Student: An arginine on one of the target's helices sits between two antibody glutamates in the starting model. The target is a DUF3887 domain-containing protein from an unclassified Geomicrobium, and the binder is an antibody Fv.

Target sequence: MKHWVLIGIVTSLLLTGCQEQGSVNLSEAERFIDRMQSGEFKEAAEQISVDLKAHISPELIEDAWVTANERYGNVLQYDYVNTKFEDGFETIYFHGTVTDMQRLVSVSFNEQDDVIGFHFTHEE

Starting design: VH: EVQLVESGGGLVQPGRSLTLSCGASGFTFILSDMHWVRQAPGKGLEWVSGISGVLGTKGYADSVKGRFIISRDNAKNSLYLHMRSLTAEDTALYYCAKEPGDLWITSFELEYWGQGTLVTVSS VL: QSVLTQPPSVSAAPGQKVAISCSGSTSNIGIHEVSWYQQFPGTAPKLLLYDNSKRPSGIPDRFSGSKSGTSATLGITGLQTGDEAVYFCSTAEIGEYKALFGGGTKLTVL

How should I read the comparisons?

Tutor: The structures, and every verdict on whether binding rises, falls or holds, are computed rather than measured. Your arginine is Arg71. Target residues have no prefix, H: and L: mark the heavy and light chains, and numbering is sequential along each chain. Each variant is compared with the parent, the best design so far.

Student: What does H:Val54→Thr do in CDR-H2?

Tutor: It scores about level with the parent, so valine stays. Both side chains touch Leu52, and threonine adds a hydrogen bond to the Ile116 backbone. That bond may only repay the cost of taking the hydroxyl out of water.

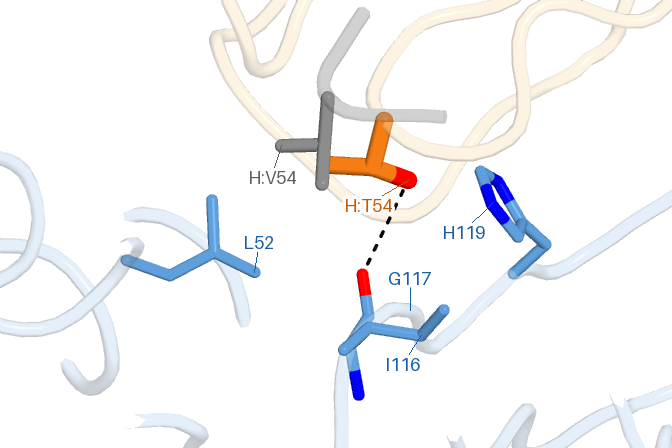
H:Val54→Thr beside Leu52 and Ile116, with the old side chain gray, the new one orange and target residues blue. In every panel, a dashed line is a polar contact in that particular model; a bond that most other predictions lack is treated as absent in the text.

Student: And H:Thr28→Leu in CDR-H1?

Tutor: Another near tie, and threonine stays. Threonine touches Leu60, while leucine also reaches His55 and Ile56 as the pose shifts. The wider contact brings no clear predicted benefit.

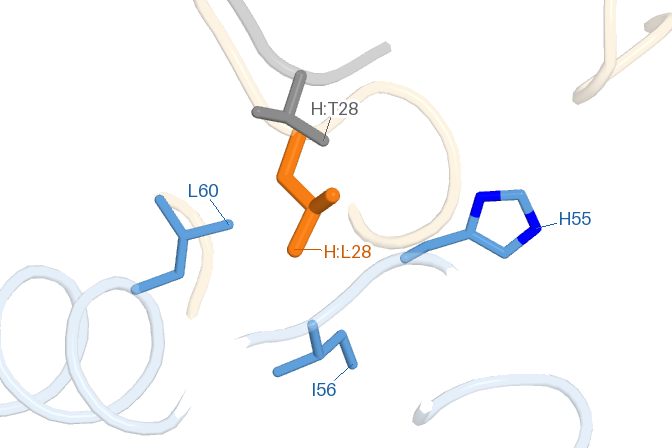
H:Thr28→Leu with target His55, Ile56 and Leu60.

Student: What about H:Trp104→Arg in CDR-H3?

Tutor: That scores below the parent and is dropped. Tryptophan lies against Ile48, Ile56, Gly117 and Phe118, with a backbone hydrogen bond to His119. With arginine, the antibody cannot be placed reliably. A charge probably suits this largely nonpolar patch poorly.

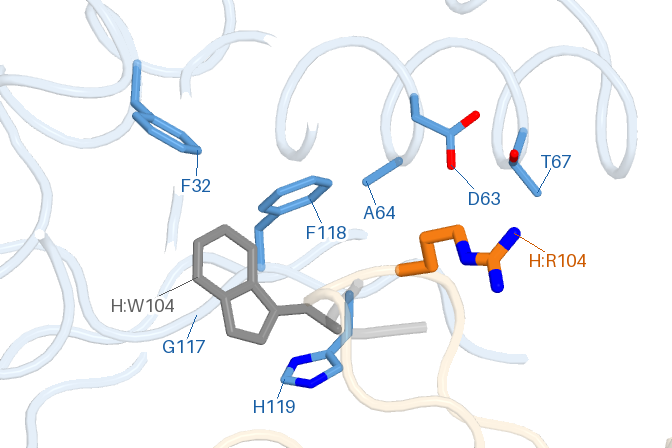
H:Trp104→Arg with target Phe32, Asp63, Ala64 and Phe118.

Student: How does H:Leu31→Asn fare in CDR-H1?

Tutor: It scores below the parent, so leucine remains. Leucine rests on Ile56 and Leu60, whereas the asparagine variant has no dependable modelled position. Those greasy neighbours likely prefer a hydrocarbon to an amide.

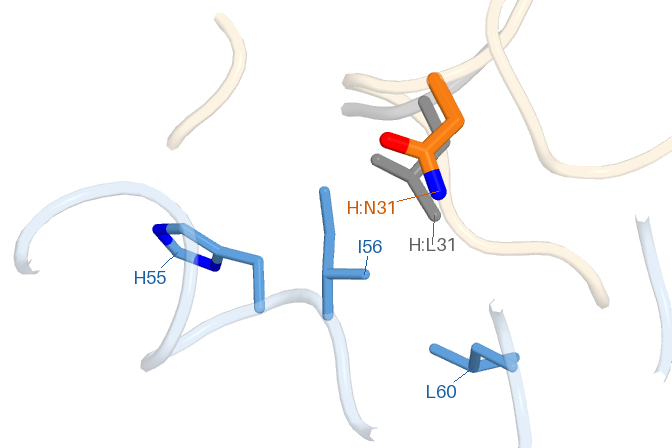
H:Leu31→Asn with target His55, Ile56 and Leu60.

Student: And H:Leu31→Ile together with H:Leu55→Pro in CDR-H2?

Tutor: The pair scores above the parent and is carried forward. H:Ile31 keeps Ile56 but loses Leu60, and H:Pro55 keeps Phe89 but loses Ile116. The pose shifts, bringing H:Leu103 against Thr67, while H:Glu109 loses its contacts with Tyr72 and H:Glu111 its salt bridge to Arg71. These changes, mostly losses, don't explain the gain, and neither substitution can be credited alone.

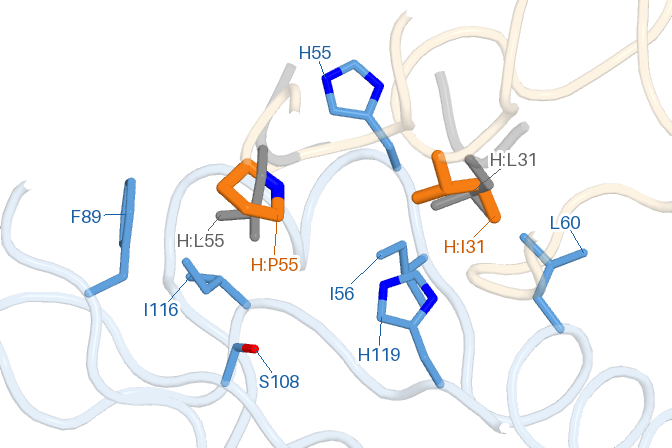
H:Leu31→Ile and H:Leu55→Pro with target Ile56, Leu60, Phe89 and Ile116.

Student: What happens with H:Gly101→Tyr in CDR-H3?

Tutor: This variant scores above the parent and replaces it. Glycine has no consistent contact, but tyrosine leans on Thr67 and hydrogen-bonds to Arg71. L:Asp51 also gains packing and a salt bridge with Arg71. The ring plausibly fills unused space and helps surround the arginine.

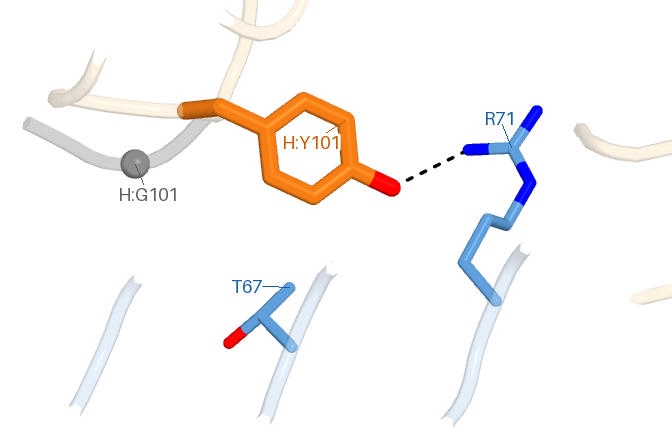
H:Gly101→Tyr with target Thr67 and Arg71.

Student: How about H:Ile30→Thr in CDR-H1 with H:Gly53→Leu in CDR-H2?

Tutor: Together they score far below the parent and are discarded. In the parent, H:Ile30 sits against Leu52 and His55, and H:Gly53 just grazes His119. The variant has no trustworthy pose. Threonine may weaken nonpolar packing, or leucine may not fit where glycine does, but the effects can't be separated.

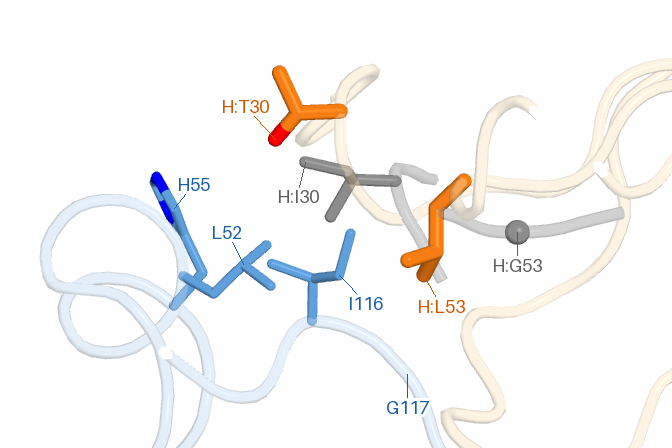
H:Ile30→Thr and H:Gly53→Leu with target Leu52, His55, Ile116 and Gly117.

Student: And H:Pro55→Lys with H:Trp104→Phe?

Tutor: That combination scores above the parent, and both are kept. Lysine touches Phe89 as proline does. Tryptophan contacts Ile56, Gly117, Phe118 and His119, whereas phenylalanine settles among Met36, Ala64, Trp65 and Phe118, its backbone hydrogen-bonding to that of Phe120. The smaller ring may fit better between helices and strand, though this variant doesn't isolate it.

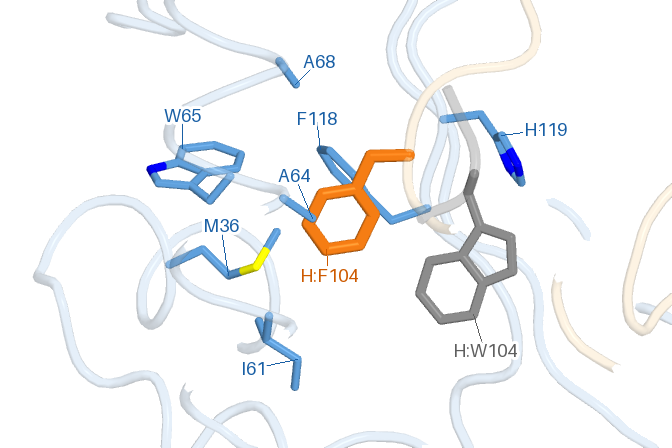
H:Trp104→Phe with target Met36, Ala64, Trp65 and Phe118.

Student: What does L:Ile94→Thr do in CDR-L3?

Tutor: It scores above the parent and is adopted. Isoleucine only brushes Glu123 and Glu124, while threonine rests against Glu124. A small polar side chain probably suits that acidic end of the target better.

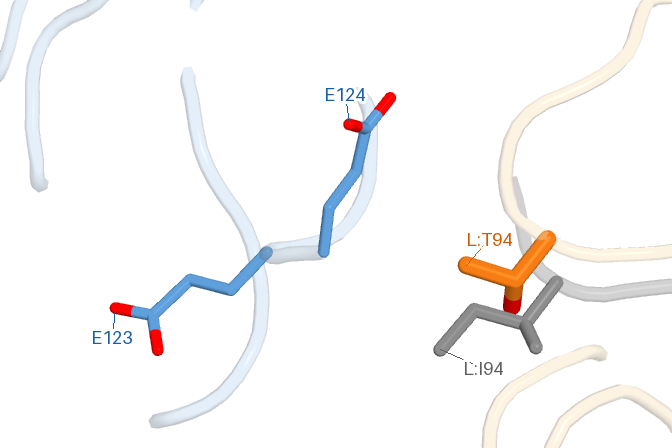
L:Ile94→Thr with target Glu123 and Glu124.

Student: And L:Glu33→Tyr in CDR-L1?

Tutor: Tyrosine scores below the parent, so glutamate stays. Glutamate forms a salt bridge with Arg103, despite the like charge of Asp100 nearby, and tyrosine replaces that bridge with a hydrogen bond. Elsewhere, H:Lys55 gains a hydrogen bond to Thr91 and H:Ile105 reaches Arg71, but losing the charge pair seems to matter more.

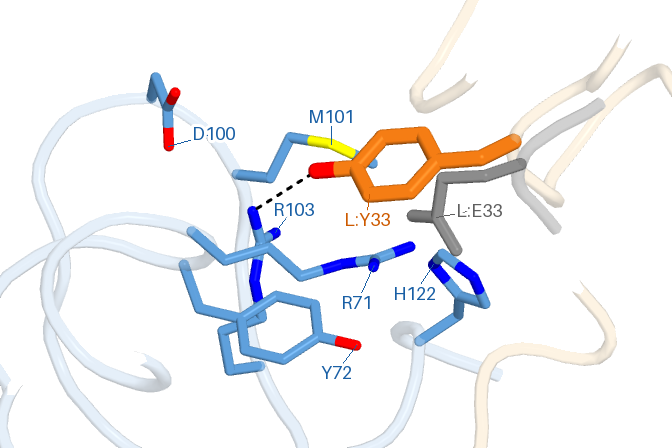
L:Glu33→Tyr with target Arg71, Asp100 and Arg103.

Student: What about H:Pro100→Leu in CDR-H3?

Tutor: Scoring above the parent, it becomes the new one. Neither residue contacts the target consistently, but H:Ile105 and L:Glu33 both gain packing against Arg71. The effect may be indirect, with the loop settling differently once proline's constraint is gone.

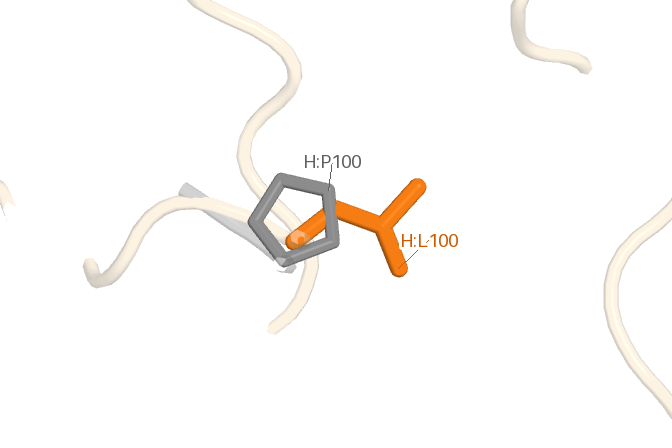
H:Pro100→Leu, with no target residue near enough to draw.

Student: How do H:Leu103→Val and H:Phe104→Tyr fare together?

Tutor: They score below the parent, and neither is kept. Valine retains leucine's contacts with Leu60 and Ala64 but loses Ile56. Tyrosine gives up Met36, Ile61, Ala64, Trp65 and the Phe120 backbone bond, lying on Gly117 and Phe118 and hydrogen-bonding to the Ile116 backbone. H:Ile105 also loses Arg71. The hydroxyl may be unwelcome in the nonpolar pocket, though valine could share the blame.

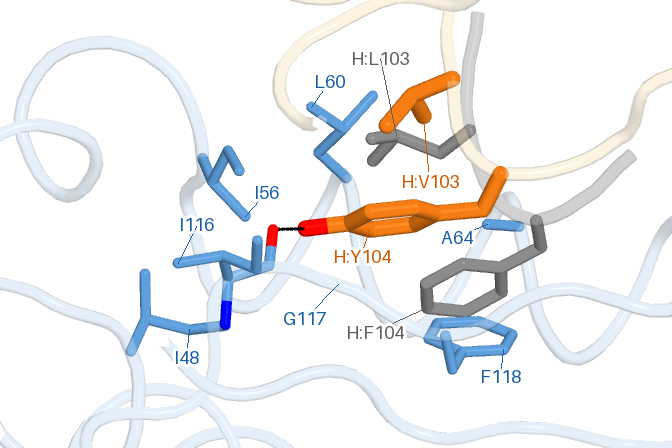
H:Leu103→Val and H:Phe104→Tyr with target Ile56, Leu60, Ala64, Ile116 and Phe118.

Student: And H:Lys55→Ile?

Tutor: It scores roughly even with the parent, so lysine remains. Both touch Phe89 and Ile116, suggesting that lysine's hydrocarbon stem does the packing and its charge matters little.

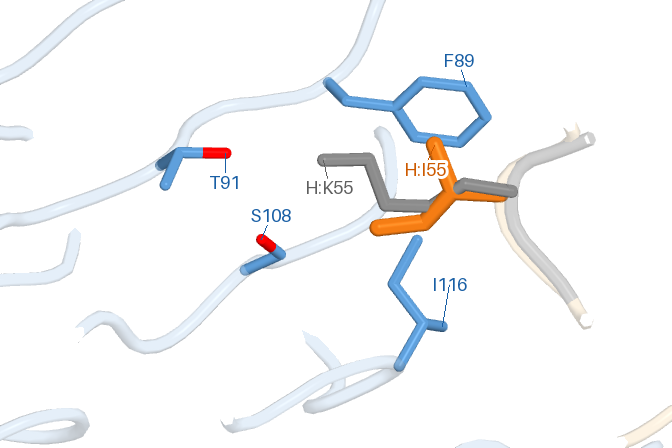
H:Lys55→Ile with target Phe89, Thr91, Ser108 and Ile116.

Student: What does H:Phe104→Ile do?

Tutor: It scores below the parent, which keeps phenylalanine. Isoleucine preserves contact with Ala64, Trp65 and Phe118, plus the Phe120 backbone bond. It adds packing against Ala68 and Phe120, and H:Lys55 bonds to Thr91, but Met36 and Ile61 are lost. Being nonpolar is apparently not enough, and the ring's reach and shape probably count.

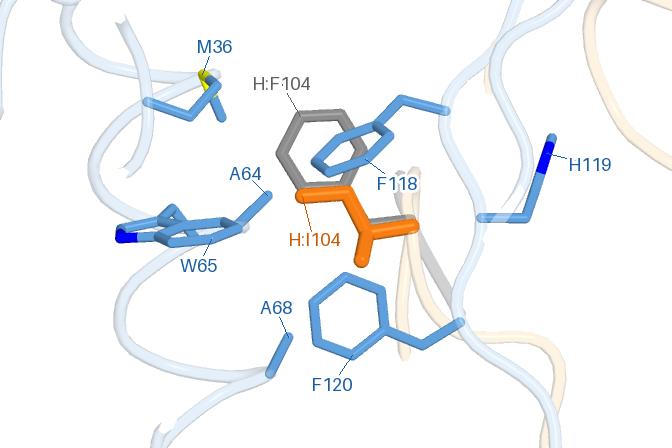
H:Phe104→Ile with target Met36, Ala64, Trp65, Phe118 and Phe120.

Student: Where does that leave the design?

Tutor: That parent is the overall best, and it scores far above the start, with a confidently predicted interface. It carries H:Leu31→Ile, H:Leu55→Lys, H:Pro100→Leu, H:Gly101→Tyr, H:Trp104→Phe and L:Ile94→Thr.

Final design: VH: EVQLVESGGGLVQPGRSLTLSCGASGFTFIISDMHWVRQAPGKGLEWVSGISGVKGTKGYADSVKGRFIISRDNAKNSLYLHMRSLTAEDTALYYCAKELYDLFITSFELEYWGQGTLVTVSS VL: QSVLTQPPSVSAAPGQKVAISCSGSTSNIGIHEVSWYQQFPGTAPKLLLYDNSKRPSGIPDRFSGSKSGTSATLGITGLQTGDEAVYFCSTAETGEYKALFGGGTKLTVL

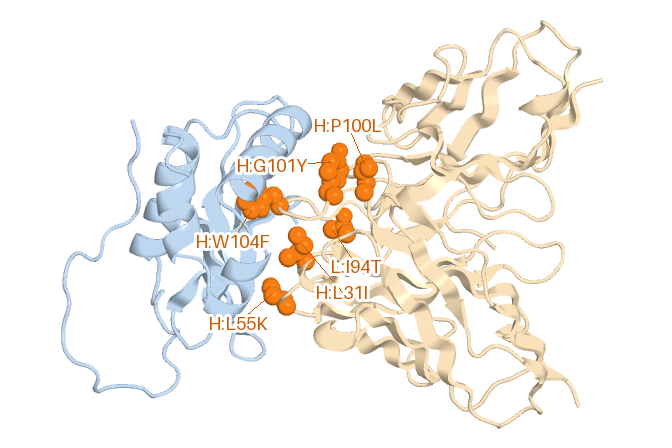
The final complex, with the target pale blue, the binder pale orange and side chains that differ from the start as orange spheres.

Student: So what does this target want from a binder?

Tutor: The predictions favor a nonpolar CDR-H3 core, with H:Phe104 reaching Met36, Ile61, Trp65 and Phe118 and pairing its backbone with Phe120, flanked by H:Leu103 and H:Ile105. Alongside, they favor aliphatic side chains, H:Ile30 and H:Ile31, over Leu52, His55 and Ile56.

Around Arg71, they favor polar and acidic partners: a hydrogen bond from H:Tyr101 and salt bridges from H:Glu109, L:Glu33 and L:Asp51. Leucine is preferred to proline at H:100 and threonine to isoleucine at L:94, while H:28, H:54 and H:55 tolerate the alternatives tried.

They disfavor arginine or isoleucine at H:104, asparagine at H:31 and tyrosine at L:33. They also argue against H:Thr30 with H:Leu53, and H:Val103 with H:Tyr104, though only as pairs.